The starting design was a helical minibinder of 94 residues that lay with its second helix across a largely helical face of its target, a transposase IS30-like HTH domain-containing protein.

Target sequence: MASSIRRPWTKEEKSFLIDNYLRGMPIKRLAVCLGRSVNSIDSAIRVLGLSELRKEIRDETRIQILDYLFDHTLEQAEAHFNISHRLARRIADSYPGGLKNLRFERKRNAALEATSRLPQDG

Starting design: MSVTKEELKKELDKAIDKAEKKALKYAKEKGFSEREKDYVSMGLEVIFIYLGFKIAINNMTDEEKEEFKKYLEELEKQDDDDIEKFAESVKEKA

Here is the predicted structure of the unmutated complex.
Amino acid sequence: MASSIRRPWTKEEKSFLIDNYLRGMPIKRLAVCLGRSVNSIDSAIRVLGLSELRKEIRDETRIQILDYLFDHTLEQAEAHFNISHRLARRIADSYPGGLKNLRFERKRNAALEATSRLPQDG
Amino acid sequence: MSVTKEELKKELDKAIDKAEKKALKYAKEKGFSEREKDYVSMGLEVIFIYLGFKIAINNMTDEEKEEFKKYLEELEKQDDDDIEKFAESVKEKA
Repeated sequence: MASSIRRPWTKEEKSFLIDNYLRGMPIKRLAVCLGRSVNSIDSAIRVLGLSELRKEIRDETRIQILDYLFDHTLEQAEAHFNISHRLARRIADSYPGGLKNLRFERKRNAALEATSRLPQDG
Repeated sequence: MSVTKEELKKELDKAIDKAEKKALKYAKEKGFSEREKDYVSMGLEVIFIYLGFKIAINNMTDEEKEEFKKYLEELEKQDDDDIEKFAESVKEKA
């Protein structure tokens, strides 16, 4: 009887699971934090399609983090996006030529735009 | 007059709360189990948090924020058929 009865999810537990999983928290840590079995966490992730959403968020967040890094430091991005140093560095390094090239290309493009806005004789 | 990200999050919250009430009413009427009702509620929480992430991380223009606000207002008016399809989809997966 007791083994067949499942503990209902509180609103707080639902939010914790979803938000932290989408931010990359490992399943084993989620299980510990929520006091639930790994199988229970894994089942919820599968039923709700969270693995796919985490991938989408990661891809979209990567683009936004790279854009932010034109004008900000890695530490600022870590705080702004609530991500680890290792992840922030990995994302920065994933841009062709790394962060140095990202910033170089931004400066070059801004200079080219400024030049193209100058008046031109016919 | 520009829409803020905070206003977008509040509109999202309203839309999801309304959808949740409708979905859980439907689930009760159709005799969903407690587990199935939990997953319906969790599914709506997923949408809330996912769209909340998109609001937070995207560099939206004022025009894009206005368009997203209109989308959320339309989502709030979502008819019962869409809510019922959502609830049945979650039930099948649960």

Every structure and binding outcome here was computed, and none was measured.

At one end of that helix, binder Asp38 and Ser41 made polar bonds to target Lys14. Binder Tyr39, Met42 and Val46 covered a hydrophobic patch around target Leu48, and further along, binder Tyr50, Phe53 and Ile57 met the target helix bearing Glu56 and Glu60. This design was the first running best.

Against the running best, Ile57→Val was predicted to leave a far poorer binder. Binder Ile57 had rested against target Glu60 and Thr61, and with valine the binder could not be placed reliably. Losing one methyl group may have loosened this end of the helix, though the contacts did not explain so large a drop.

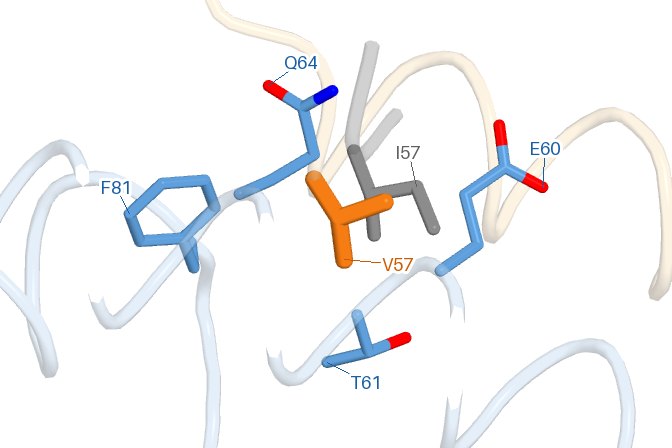
Binder Ile57→Val beside target Glu60, Thr61, Gln64 and Phe81, with the old side chain gray, the new one orange and target residues blue. Dashes in these pictures mark polar contacts in a single prediction; the discussion ignores those that don't recur across predictions.

With Tyr50→Lys, the binder's engagement with the target was expected to be impaired. The tyrosine had lain against target Leu53 and Ile57 while hydrogen-bonding to Glu56. Lysine formed a salt bridge with Glu56 and kept Leu53 but lost target Ile57, and packing elsewhere thinned, notably at target Leu48. The new charge pair apparently fell short of compensating in this design.

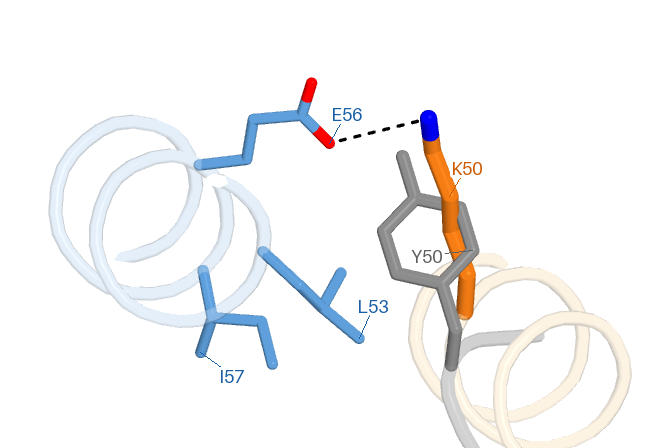
Binder Tyr50→Lys with target Leu53, Glu56 and Ile57.

Together, Met42→Tyr, Tyr50→Trp and Ile57→Tyr were computed to be highly unfavorable for binding. All three enlarged side chains already at the interface, including the methionine nestled among target Trp9, Lys14 and Leu48. No trustworthy bound arrangement emerged. Crowding was a plausible cause, but no single mutation could be blamed.

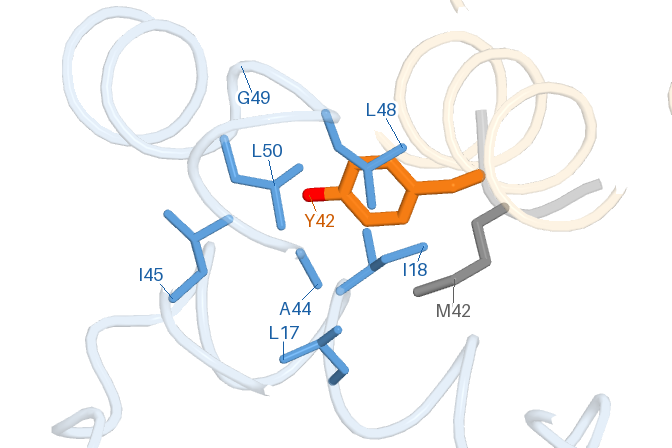
Binder Met42→Tyr, laid onto the earlier design's pose, near target Leu17, Ile18, Ala44 and Leu48.

Lys93→Phe, in the fourth helix, rendered the binder less potent in the prediction. The lysine had only grazed target Val47, whereas the ring settled against it. However, binder Tyr39 lost target Ala44 and Leu48, and binder Asp38 lost its hydrogen bond to the backbone of target Trp9. A peripheral gain seemed to have cost more valuable contacts.

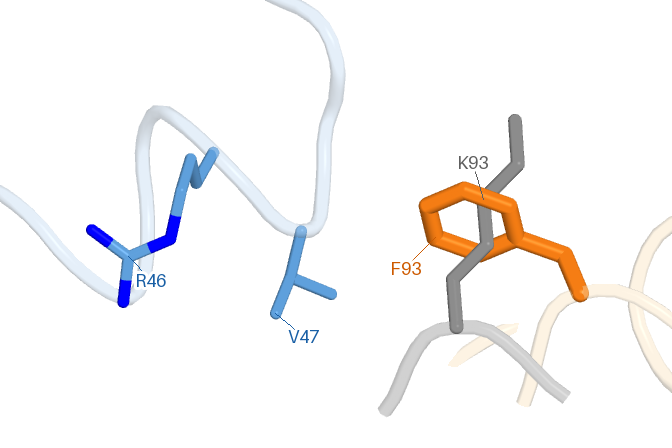
Binder Lys93→Phe next to target Arg46 and Val47.

Ile57→Phe was predicted to give a much poorer binder than the running best. The ring kept target Thr61 and exchanged Glu60 for Phe81. Two aromatic rings often pair well, so the contacts offered no clear explanation, although the larger, flatter side chain may have fitted badly.

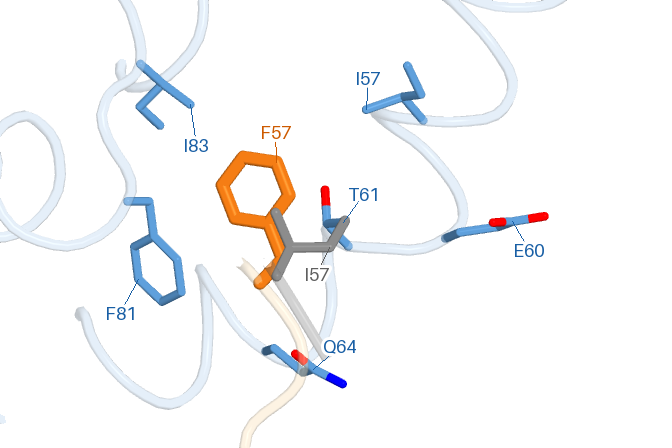
Binder Ile57→Phe among target Glu60, Thr61, Gln64 and Phe81.

When the binder took on Phe53→Tyr, Gln78→Ile and Ala94→Leu, its modelled engagement was severely impaired. Binder Phe53 had leaned on target Leu22, Arg23 and Ile57. Of the two loop residues, Gln78 had no lasting contact and Ala94 only brushed target Val47. The variant's placement was uncertain. Burying a new hydroxyl can be costly, but its effect could not be separated from the other mutations.

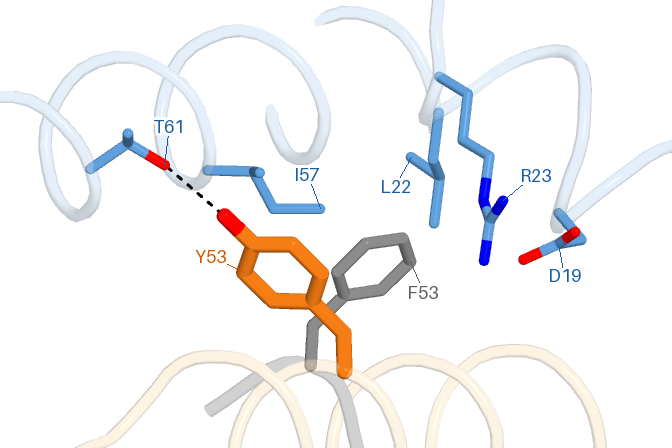
Binder Phe53→Tyr near target Leu22, Arg23 and Ile57.

Ile49→Ala was unfavorable for predicted binding. Midway along the second helix, the isoleucine had covered target Ile18 and Asp19, which alanine scarcely reached. Binder Glu45 also let go of target Ser15 and Ile18, and binder Phe53 of target Leu22, suggesting that this edge of the interface had loosened with nothing to compensate.

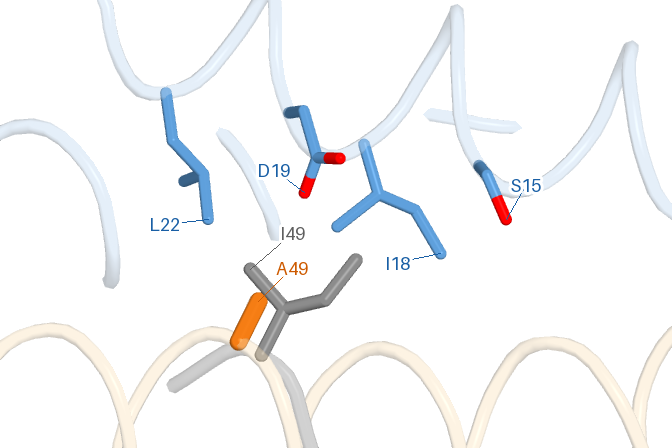
Binder Ile49→Ala opposite target Ser15, Ile18, Asp19 and Leu22.

Tyr39→Trp, Phe53→Gln and Lys93→Ile were expected to render the binder far less potent. Binder Tyr39 had fitted against target Ala44, Val47 and Leu48, with binder Lys93 at the rim of that patch. The variant added bulk there while replacing the ring at position 53 with a polar amide. It yielded no dependable complex, leaving the cause unresolved.

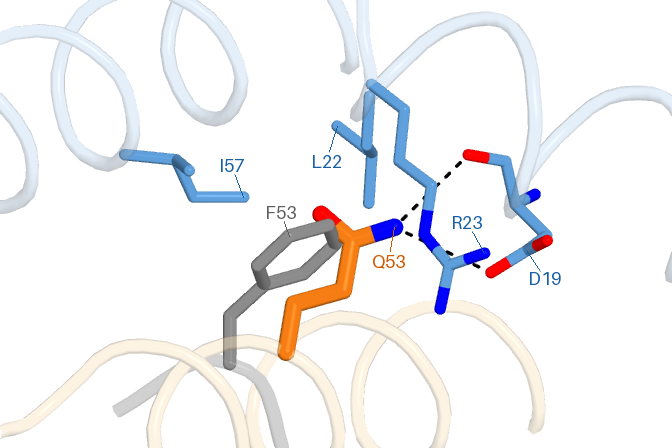
Binder Phe53→Gln with target Asp19, Leu22, Arg23 and Ile57.

Against the running best, Met42→Ser was predicted to leave a far weaker binder. Methionine's long, flexible side chain had filled the space between target Trp9, Lys14 and Leu48. Serine is short and polar, so it probably left that space empty, and the binder no longer found a convincing position.

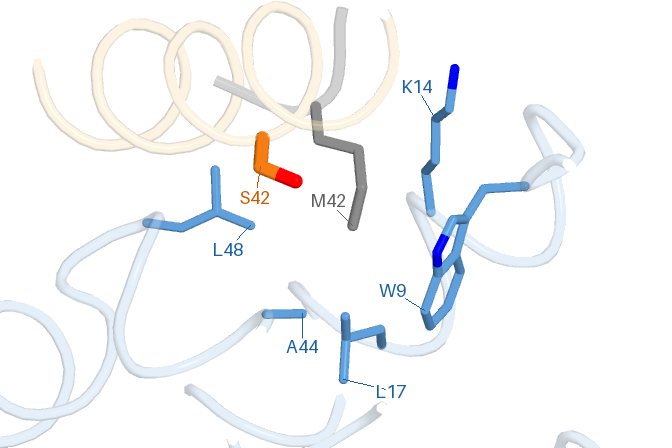
Binder Met42→Ser, superimposed on the earlier design's pose, amid target Trp9, Lys14 and Leu48.

With Tyr39→Leu, Glu45→Pro and Lys54→Asp, computed engagement was greatly impaired. Binder Tyr39 had covered target Val47 and its neighbors, binder Glu45 had hydrogen-bonded to target Ser15, and binder Lys54 had formed a salt bridge with target Glu60. The variant had no reliable placement. Proline tends to break helices and aspartate could repel Glu60, but neither effect was isolated.

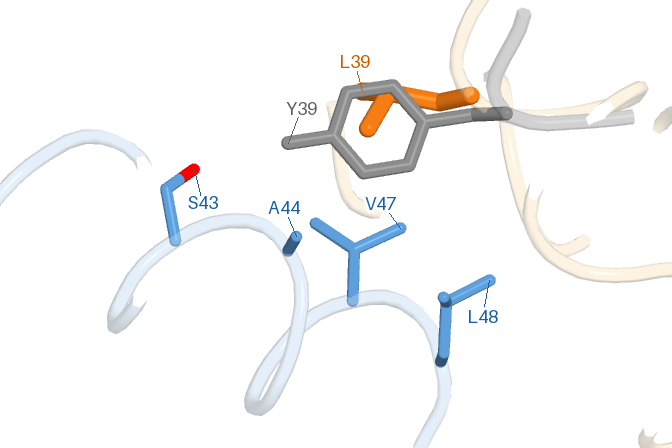
Binder Tyr39→Leu beside target Ser43, Ala44, Val47 and Leu48.

Asn58→Arg was predicted to be favorable for binding. In the loop just past the second helix, the asparagine had hydrogen-bonded to target Gln64. Arginine lay along Gln64 and formed a salt bridge with target Glu60, so its length and positive charge probably suited this acidic spot. Binder Phe53 shifted from target Leu22 and Arg23 to Glu60, which binder Ile57 released. This variant became the running best, and Arg58 was carried forward.

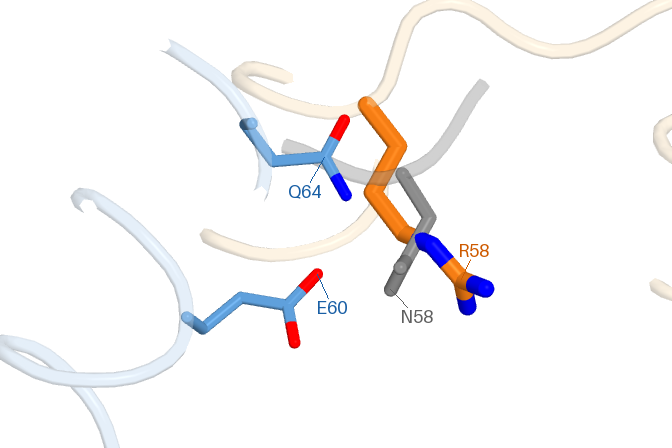
Binder Asn58→Arg with target Glu60 and Gln64.

Tyr39→Leu alone left the binder's expected potency about the same. Leucine kept the contacts with target Ala44 and Val47 and gave up Leu48, suggesting that a medium-sized hydrophobic side chain could do most of the tyrosine's work. The mutation was not kept.

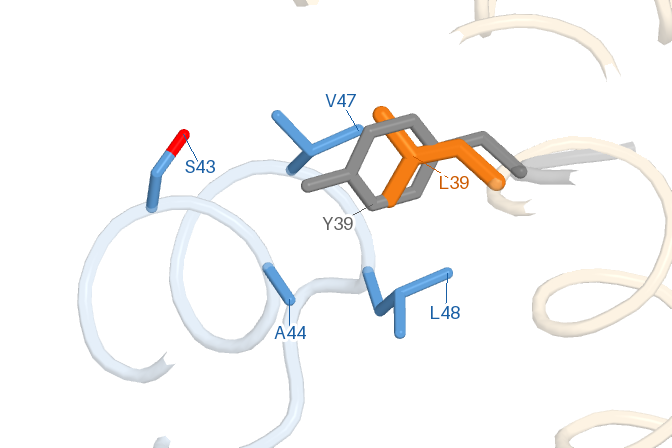
Binder Tyr39→Leu facing target Ala44, Val47 and Leu48.

Against the running best, Phe48→Arg, Ile49→Ala and Glu92→Lys were predicted to make a better binder. Neither binder position 48, in the second helix, nor 92, in the fourth, held a steady target contact before or after. Ala49 only skimmed target Ile18, Asp19 and Leu22, and binder Glu45 again lost target Ser15 and Ile18, so the contacts did not explain the gain. Since Ile49→Ala alone had hurt the starting design, the added positive charge may have helped indirectly, though Arg58 was now present too. All three mutations joined the running best.

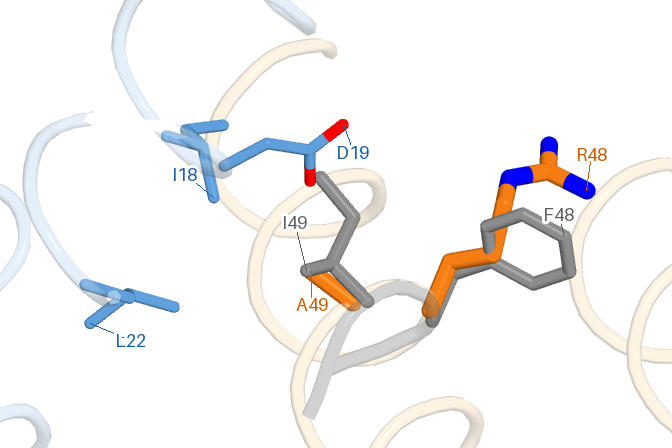
Binder Ile49→Ala and Phe48→Arg near target Ile18, Asp19 and Leu22.

On taking Ile57→Tyr, the binder was expected to engage the target far more weakly. By now the isoleucine sat against target Gln64 and Phe81. Tyrosine kept Phe81 and hydrogen-bonded to target Arg23 but left Gln64. Packing was also lost between binder Phe53 and target Glu60, and as far away as target Trp9 and Ala44. As with phenylalanine, a ring seemed to fit poorly here, perhaps displacing the whole helix.

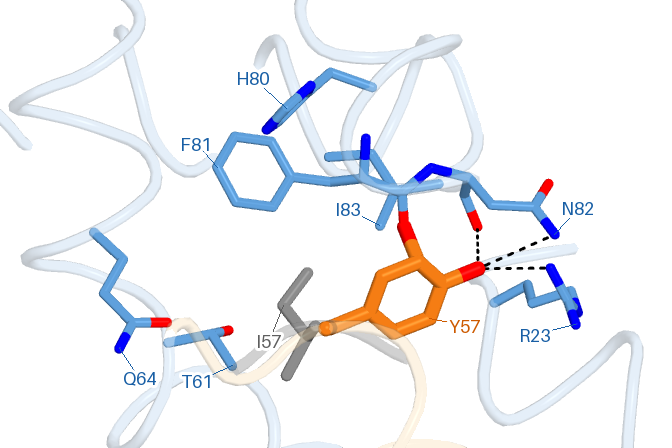
Binder Ile57→Tyr among target Arg23, Thr61, Gln64 and Phe81.

Tyr50→Lys, Phe53→Asn and Ile57→Val together were roughly neutral for modelled binding. Binder Lys50 kept target Leu53 and paired with Glu56, binder Asn53 still touched target Ile57, and binder Val57 retained target Gln64, but each lost a packing partner. Two of these mutations had been harmful alone in the starting design, so their cost apparently depended on the surrounding sequence. The running best stayed as it was.

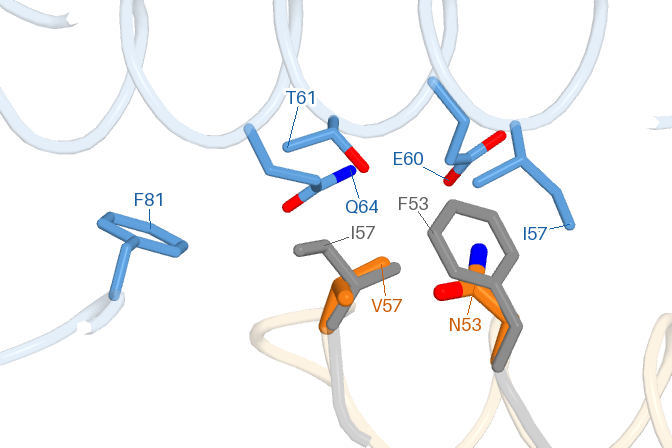
Binder Ile57→Val and Phe53→Asn with target Ile57, Glu60, Gln64 and Phe81.

Lys93→Trp was predicted to render the binder much less potent. Where lysine had hardly reached target Val47, tryptophan pressed on both Val47 and Leu48. At the opposite end, binder Phe53 swung from target Glu60 back to Leu22 and Arg23, and binder Ile57 traded target Phe81 for Glu60. Once again, a ring at position 93 seemed to gain local contact by disturbing the main helix.

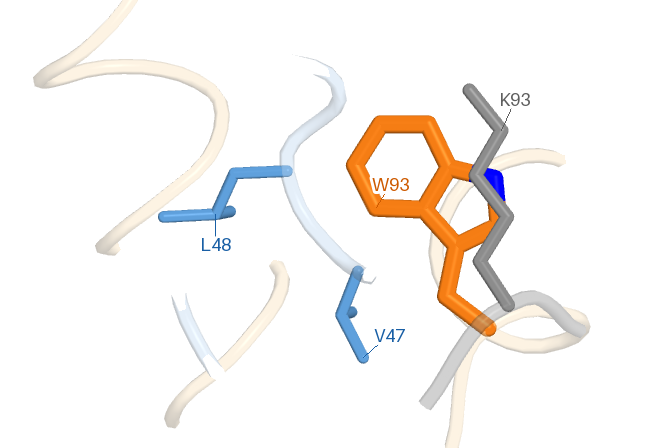
Binder Lys93→Trp against target Val47 and Leu48.

The best design overall carried Phe48→Arg, Ile49→Ala, Asn58→Arg and Glu92→Lys. It was predicted to bind far better than the starting design, with a confidently modelled interface.

Final design: MSVTKEELKKELDKAIDKAEKKALKYAKEKGFSEREKDYVSMGLEVIRAYLGFKIAIRNMTDEEKEEFKKYLEELEKQDDDDIEKFAESVKKKA

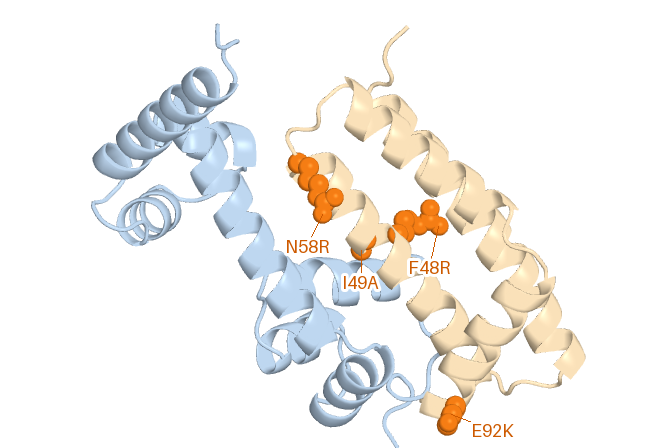
The whole final complex, with the target pale blue, the binder pale orange and the side chains that differ from the start as orange spheres.

For this target, the predictions favored a helix with a hydrophobic middle and polar anchors at both ends. At one end, binder Asp38 and Ser41 held target Lys14, with Asp38 also bonding to the backbone of target Trp9. At the other, a long, positive side chain at binder position 58 reached target Glu60. Between them, binder Met42 and Val46 covered the patch around target Leu48, with position 42 appearing to need a long nonpolar side chain, while position 39 accepted tyrosine or leucine. Binder Tyr50, Phe53 and Ile57 completed the face, although lysine, asparagine and valine together served about as well in the improved design.

The predictions argued against serine at binder position 42 and against aromatic rings at 57 or 93, where new contacts came at the expense of existing ones.